Interviewer: What is the starting design, and how does it sit on its target?

The target, a bacterial ferredoxin: MIVHYGYLDASGEYFITVDDSKCSVCEEKGCIKACPKSILVERENDYGEKVMVVKDEIRKMLKYVCSECKPSVNRLPLPCVTACPYDAITHSW

The starting minibinder: QTYNLIMRYVLKVDEDGEYTAEAILYNDNDEYYDFEIDFDKNGKVLGYVYSEAEEKPPVKTKYSKPSAEMLQDAKEAVAKIMGISVSNINLTVQ

Co-folded model of the target and the binder:
Amino acid sequence: MIVHYGYLDASGEYFITVDDSKCSVCEEKGCIKACPKSILVERENDYGEKVMVVKDEIRKMLKYVCSECKPSVNRLPLPCVTACPYDAITHSW
Amino acid sequence: QTYNLIMRYVLKVDEDGEYTAEAILYNDNDEYYDFEIDFDKNGKVLGYVYSEAEEKPPVKTKYSKPSAEMLQDAKEAVAKIMGISVSNINLTVQ
Repeated sequence: MIVHYGYLDASGEYFITVDDSKCSVCEEKGCIKACPKSILVERENDYGEKVMVVKDEIRKMLKYVCSECKPSVNRLPLPCVTACPYDAITHSW
Repeated sequence: QTYNLIMRYVLKVDEDGEYTAEAILYNDNDEYYDFEIDFDKNGKVLGYVYSEAEEKPPVKTKYSKPSAEMLQDAKEAVAKIMGISVSNINLTVQ
């Protein structure tokens, strides 16, 4: 199951995408601790699998919260993405 | 193309009248899109979560019944998110 967290507005698309089939096999979920804004948590999805999700109140402000990791110049690989050994996480921006 | 939208329930409403609704969009090819859409009290979309699956999502049991206004807001939001015409969506409440 592919899950998209975020929003679309006039300036663009702001989604974090999780592949739950890849994410659910991971016990540690190092992405949660890797996020400098602590916006990720572990929850059970509708199928009883333990997966990483974006906090409910944060999904409507992803553009602003993730801006620290996404400078306009010299952008580095994202901490949450690089911390995932199963390549379960992508960002739309 | 014709799509079917199932509005199941409003998942929660907070103190400011902001709410989250669940809607399931599917087509004739059994492609399912399960939405959780965050609305302000006036029906403006604040954010959303959606999933893509080839099987119908399970029924959740902790919901309020939607109002007619909430149903229309969900239909319009899903159409905009998916880039499809509202006129091609058949809405059902479950």

Designer: All structures and outcomes here are computed predictions, untested by experiment. The binder's fourth strand pairs with a target strand, with backbone hydrogen bonds from binder Tyr48, Tyr50 and Glu52 to target Gly6, His4 and Ile2, respectively. Both tyrosines also rest against target Phe15. Salt bridges link binder Glu36 and Asp38 to target Arg59, binder Glu18 to target Lys60, and binder Lys60 to target Asp46.

Interviewer: Binder Ile81, in the helix, has no steady target contact. Hypothetically, would Ile81Phe make binding worse or better?

Designer: Far better, by prediction, and it becomes the running best. Phe81 packs against target Leu8 and Phe15, while binder Tyr48 loses its contact with target Tyr7, and Tyr50 with target Phe15. The ring probably reaches a hydrophobic patch that isoleucine could not.

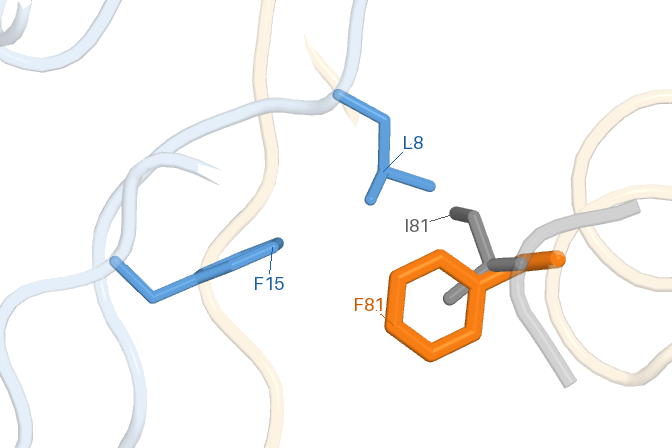
Ile81Phe beside target Leu8 and Phe15, with the old side chain gray, the new one orange and target residues blue. Dashes in these pictures mark polar contacts in a single prediction; the text goes by what most predictions agree on, which may be fewer bonds.

Interviewer: Binder Ala53, on the fourth strand, also lacks a steady contact. Should Ala53Glu bind worse than the running best?

Designer: Yes, far worse in the prediction, with no reliable binding arrangement. A larger, charged side chain may fit poorly here, though the contacts offer no explanation.

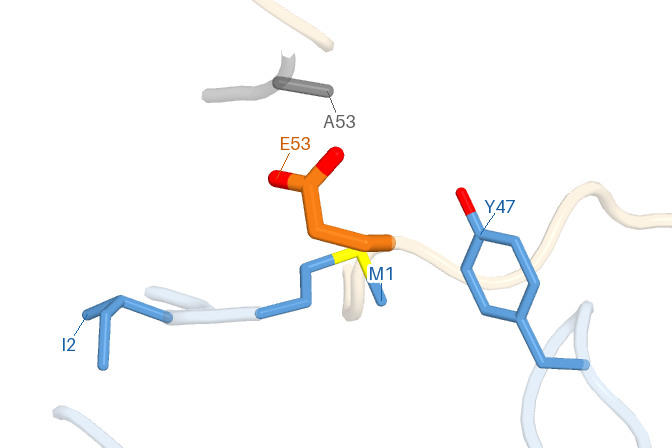
Ala53Glu overlaid on the earlier pose, with target Met1, Ile2 and Tyr47.

Interviewer: Binder Tyr48 hydrogen-bonds to target Gly6 through its backbone and touches target Phe15. True or false: Tyr48Phe would outperform the running best.

Designer: False, it is predicted to underperform badly, and its placement becomes uncertain. Only a hydroxyl is removed, which suggests that group matters, but the contacts don't show how.

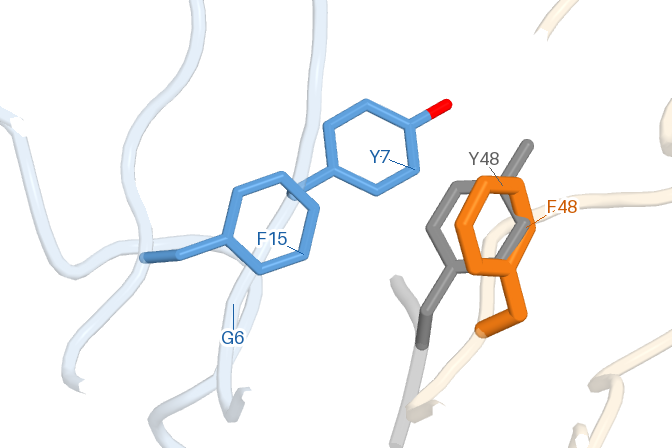
Tyr48Phe with target Gly6, Tyr7 and Phe15.

Interviewer: In the running best, binder Glu52 only grazes target Met1 and Ile2. Describe how Glu52Phe binds by comparison.

Designer: Much more weakly, according to the prediction, with no dependable docking. This end of the paired strand may prefer a polar, solvent-friendly side chain to a hydrophobic one.

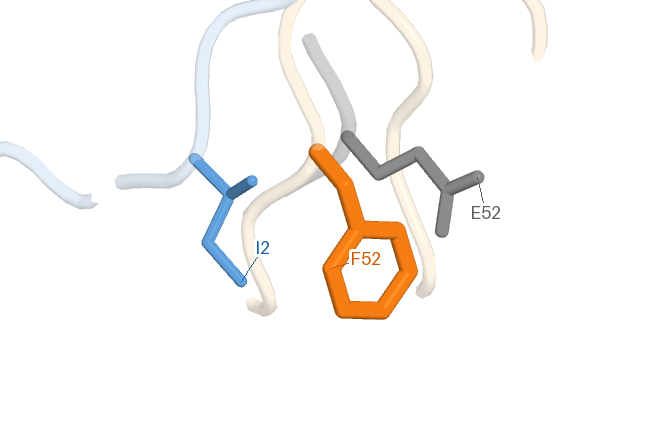
Glu52Phe near target Ile2.

Interviewer: Binder Asp34 sits near the like-charged target Asp46, Gly47 brushes target Gly6 and Tyr7, and Val49 packs against target Tyr5 and Arg59. Does Asp34Leu + Gly47Pro + Val49Ile hurt binding?

Designer: Yes, it hurts predicted binding, and the binder sits differently. Leu34 just reaches target His4, while Pro47 and Ile49 hold no steady contact. Proline lacks a backbone amide hydrogen and could disrupt the strand, but the three effects cannot be separated.

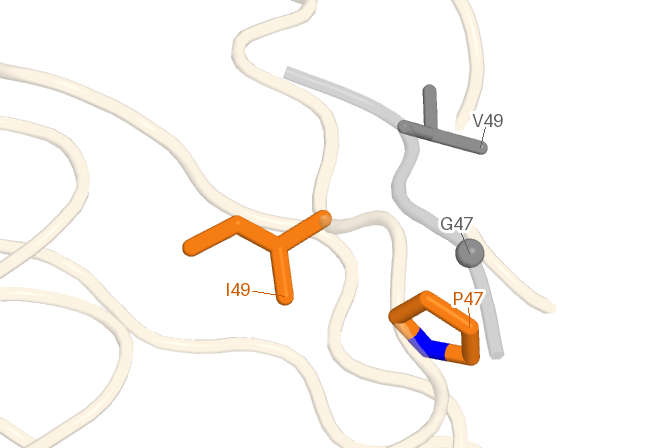
Val49Ile and Gly47Pro, with the old binder overlaid on the new pose and no target residue close enough to draw.

Interviewer: Binder Leu46 leans on target Lys60, Tyr48 meets target Gly6 and Phe15, and loop residue Pro58 rests on target Asp46 and Tyr47. Would you keep Leu46Phe + Tyr48Phe + Pro58Glu or drop it?

Designer: Drop it; predicted binding suffers greatly, and no clear pose emerges. Tyr48Phe was already damaging alone, so this says little about the others, although Glu58 could be repelled by target Asp46.

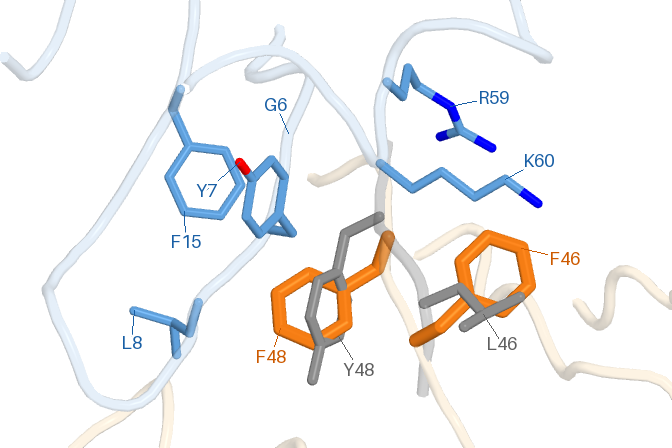
Tyr48Phe and Leu46Phe with target Gly6, Tyr7, Leu8, Phe15, Arg59 and Lys60.

Interviewer: Binder Thr20, on the second strand, skims target Arg59, Leu46 contacts target Lys60, and Ser51 lies against target Met1 and Val3. Would Thr20Ile + Leu46Ala + Ser51Arg make binding worse or better?

Designer: Far worse, as modelled, leaving the docking unresolved. Alanine may give up useful packing, and arginine may crowd a hydrophobic spot, but neither is tested alone.

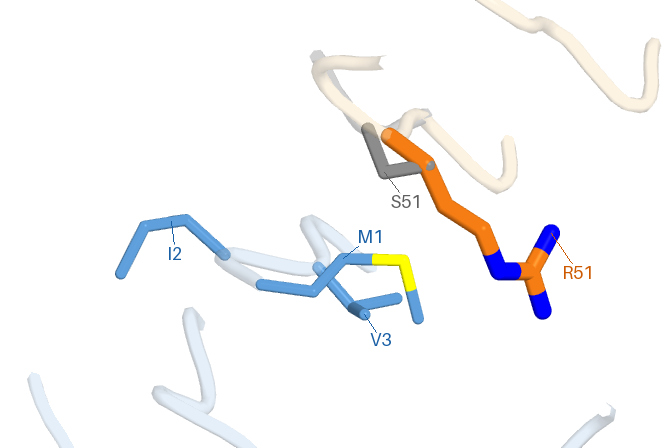
Ser51Arg with target Met1, Ile2 and Val3.

Interviewer: Binder Tyr50 pairs with and packs against target His4, Glu52 grazes target Met1 and Ile2, and Phe81 covers target Leu8 and Phe15. Should Tyr50Asn + Glu52Asn + Phe81Ala bind worse than the running best?

Designer: Yes, it is expected to be far worse, with no trustworthy pose. Removing two aromatic rings plausibly strips away much of the packing, though the blame cannot be divided.

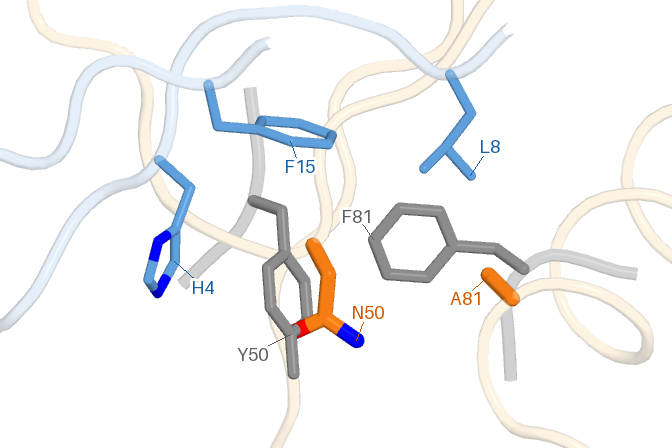
Tyr50Asn and Phe81Ala overlaid on the earlier pose, with target His4, Leu8 and Phe15.

Interviewer: Binder Gly47 lightly touches target Gly6 and Tyr7, Tyr50 holds target His4, and Pro58 meets target Asp46 and Tyr47. True or false: Gly47Tyr + Tyr50Ser + Pro58Asn would outperform the running best.

Designer: False, it falls far behind in the prediction and finds no definite placement. Losing the Tyr50 ring is again a suspect, but either accompanying substitution could contribute.

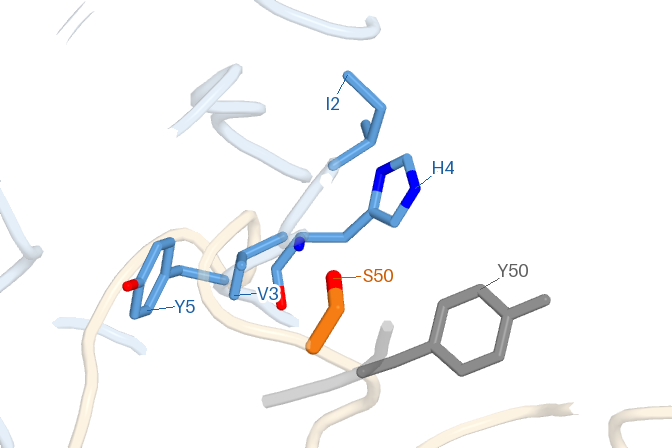
Tyr50Ser overlaid on the earlier pose, with target Ile2, Val3, His4 and Tyr5.

Interviewer: Binder Thr20 has just that faint contact with target Arg59. Describe how Thr20Gly binds compared with the running best.

Designer: Far more weakly, by prediction, and the pose is uncertain. So light a contact hardly explains that. Threonine favors strands whereas glycine is flexible, so the binder's own sheet may be weakened.

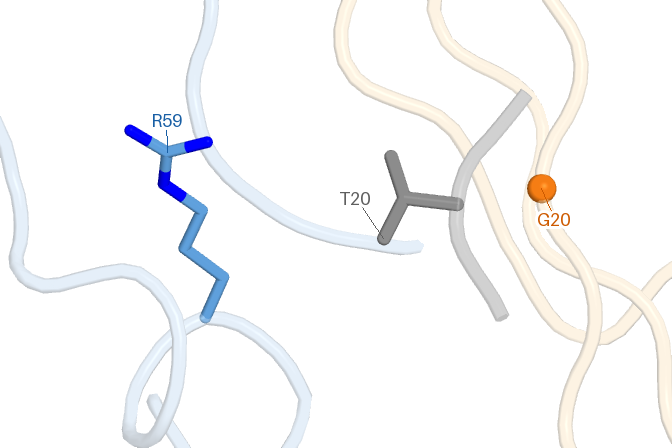
Thr20Gly near target Arg59.

Interviewer: Back to binder Tyr48, with its backbone bond to target Gly6 and its ring against target Phe15. Does Tyr48His hurt binding?

Designer: Yes, predicted binding drops sharply, with no convincing arrangement. Histidine is aromatic and polar, but shorter. With phenylalanine also falling short, the position seems to need tyrosine's particular combination of ring and hydroxyl.

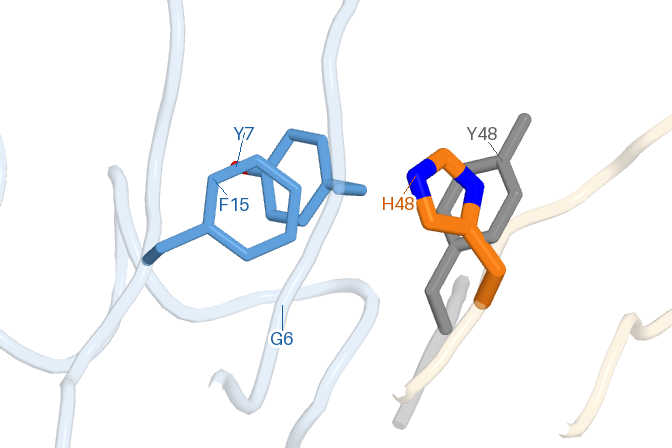
Tyr48His with target Gly6, Tyr7 and Phe15.

Interviewer: Binder Asp38, on the third strand, forms a salt bridge with target Arg59. Would you keep Asp38Ser or drop it?

Designer: Drop it; computed binding is much poorer. Ser38 has no steady contact, although binder Tyr50 regains target Phe15. Losing a negative charge beside the arginine is the likely cost.

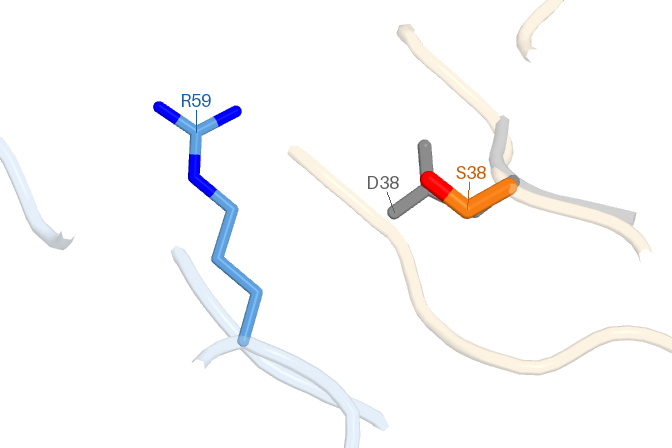
Asp38Ser near target Arg59.

Interviewer: Binder Phe81 packs against target Leu8 and Phe15. Hypothetically, would Phe81Arg make binding worse or better?

Designer: Worse, in the prediction. Arg81 keeps both contacts and adds a salt bridge to target Glu13. Binder Tyr48, Tyr50 and Lys80 pick up target Tyr7, Phe15 and Leu8, respectively. However, binder Pro58 leaves target Asp46 and Tyr47, and binder Lys60 loses its salt bridge to target Asp46. The gains apparently don't repay the loss of that loop's grip, and a ring may suit the hydrophobic patch better.

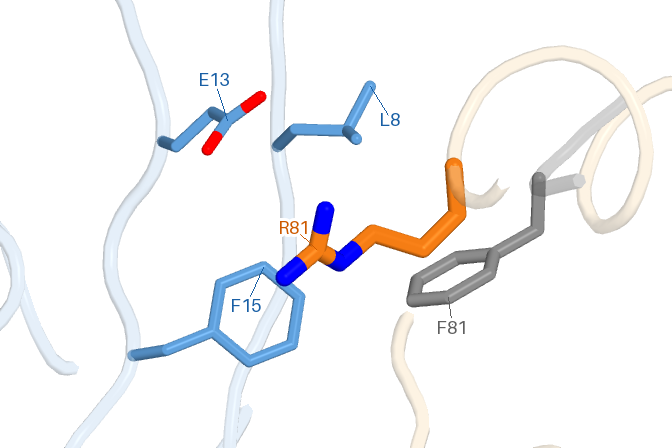
Phe81Arg with target Leu8, Glu13 and Phe15.

Interviewer: Binder Gly47 only brushes target Gly6 and Tyr7. Should Gly47Ser bind worse than the running best?

Designer: No, it is predicted to bind better, and becomes the running best, with Phe81 retained. Ser47 packs against target Arg59 and Lys60. A side chain probably fills space that glycine left empty, and may also steady the strand.

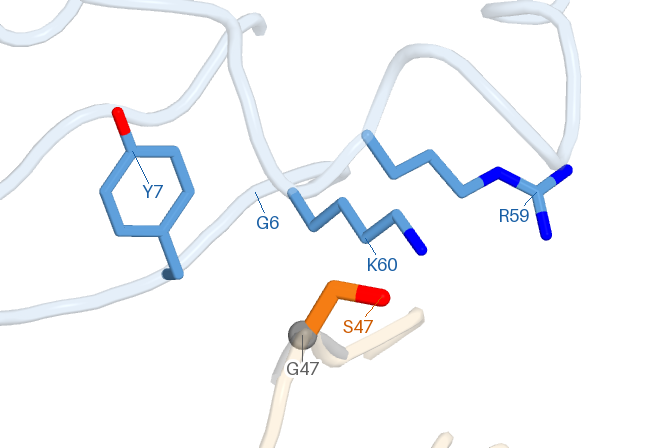
Gly47Ser with target Gly6, Tyr7, Arg59 and Lys60.

Interviewer: Binder Ser47 now touches target Arg59 and Lys60, while loop residues Val45 and Glu54 have no steady contact. True or false: Val45Pro + Ser47Trp + Glu54Ser would outperform the running best.

Designer: True, it is predicted to outperform it, and all three substitutions carry forward. Trp47 packs against the same two residues, Pro45 and Ser54 make no steady contact, and binder Tyr48 loses target Phe15. A broad indole ring can suit long, positively charged side chains, but the loop changes might also help by altering the binder's shape.

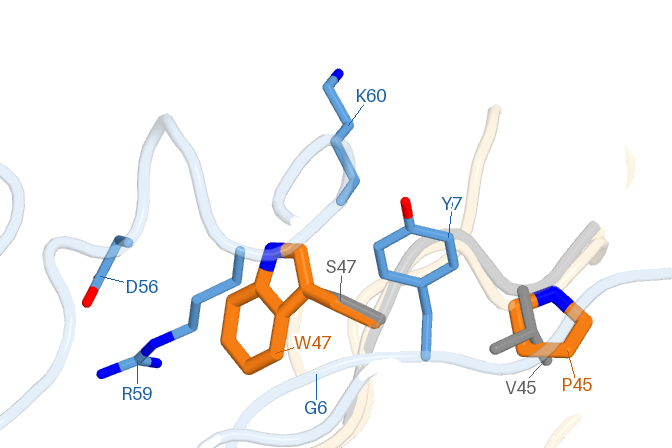
Ser47Trp and Val45Pro with target Gly6, Tyr7, Asp56, Arg59 and Lys60.

Interviewer: Binder Leu46 rests on target Lys60, Tyr50 pairs with target His4 and packs against it and Phe15, and binder Lys60 bridges to target Asp46. Describe how Leu46Val + Tyr50Ser + Lys60Tyr binds compared with the running best.

Designer: Much more weakly, as computed, with no settled docking. It removes a ring and a salt bridge and shortens a packing side chain, so any of these could be responsible.

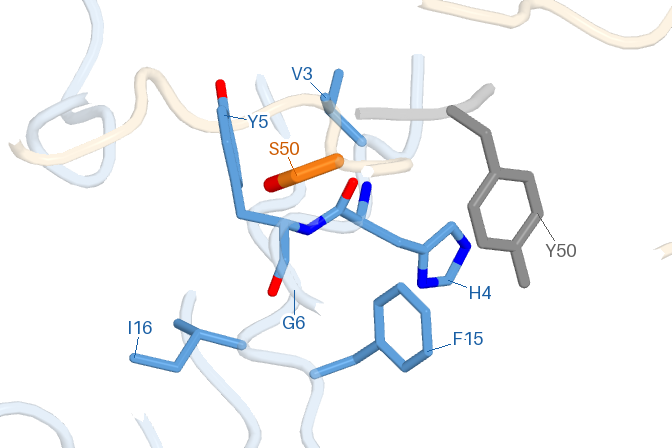
Tyr50Ser overlaid on the earlier pose, with target Val3, His4, Tyr5, Gly6, Phe15 and Ile16.

Interviewer: Binder Tyr48 now shows only its backbone bond to target Gly6. Does Tyr48Lys hurt binding?

Designer: Yes, severely in the prediction, and the placement is unreliable. Lysine could make the same backbone bond, so the contacts don't explain this. Tyrosine may help hold the strand in shape in a way none of its three replacements can.

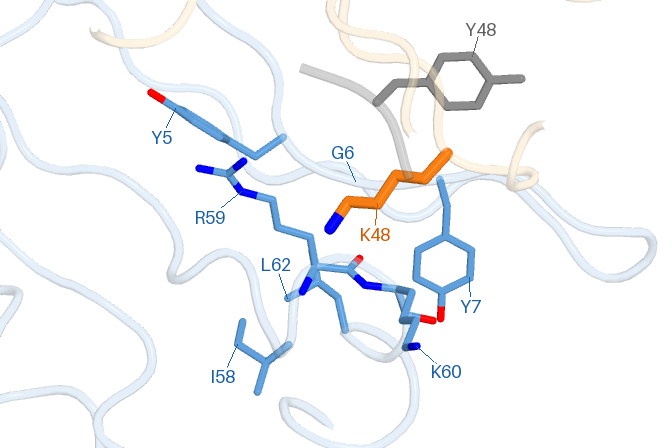
Tyr48Lys overlaid on the earlier pose, with target Tyr5, Gly6, Tyr7, Ile58, Arg59, Lys60 and Leu62.

Interviewer: Binder Glu52 still makes only glancing contact with target Met1 and Ile2. Would you keep Glu52Val or drop it?

Designer: Drop it; expected binding suffers heavily, with no credible pose. Valine favors strands, yet fares as poorly as phenylalanine. Glutamate's charge or polarity may matter, though its slight contacts don't reveal why.

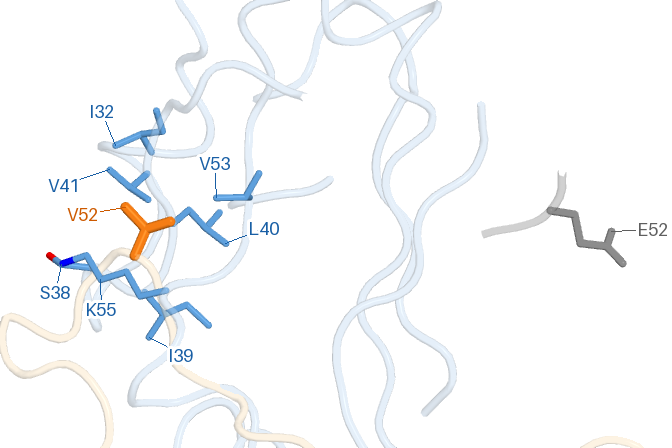
Glu52Val overlaid on the earlier pose, with target Ile32, Ser38, Ile39, Leu40, Val41, Val53 and Lys55.

Interviewer: Which design is best overall?

Designer: The one carrying Val45Pro + Gly47Trp + Glu54Ser + Ile81Phe. It is predicted to bind far better than the start, with a confidently modelled interface.

Its sequence: QTYNLIMRYVLKVDEDGEYTAEAILYNDNDEYYDFEIDFDKNGKPLWYVYSEASEKPPVKTKYSKPSAEMLQDAKEAVAKFMGISVSNINLTVQ

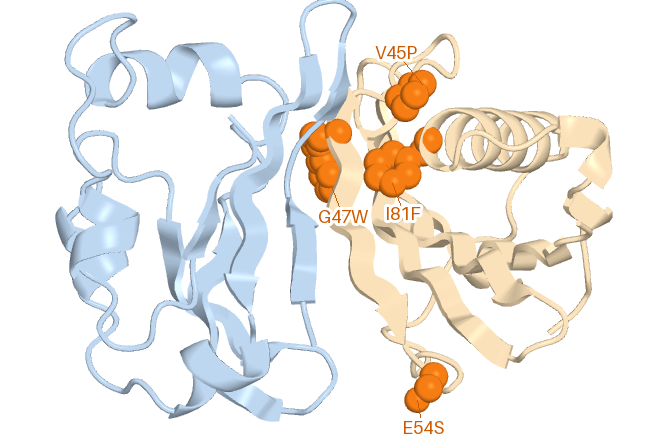
The final complex, with the target pale blue, the binder pale orange and side chains that differ from the start as orange spheres.

Interviewer: What does this target want from a binder?

Designer: The predictions favor an edge strand paired with target His4 and Gly6 through binder Tyr50 and Tyr48. Between and beside them, binder Val49 packs against target Tyr5 and Arg59, and the small Ser51 against target Met1 and Val3. Binder position 81 does best with phenylalanine over target Leu8 and Phe15. Position 47 benefits from a side chain against target Arg59 and Lys60, next to binder Leu46: serine helps alone, and tryptophan appears in the best combination.

They also favor complementary charges, with binder Glu36 facing target Arg59, and binder Lys60 facing target Asp46 while nearby Pro58 rests on target Tyr47. Binder Asp38 looks worth keeping, although its salt bridge is absent from the final model.

On the binder, the predictions argue against replacing Tyr48, or placing hydrophobic residues at 52, glutamate at 53, glycine at 20 or arginine at 81. Shrinking Tyr50 also looks risky, though it is tested only in combinations. Even a position with little or no target contact can be costly to change.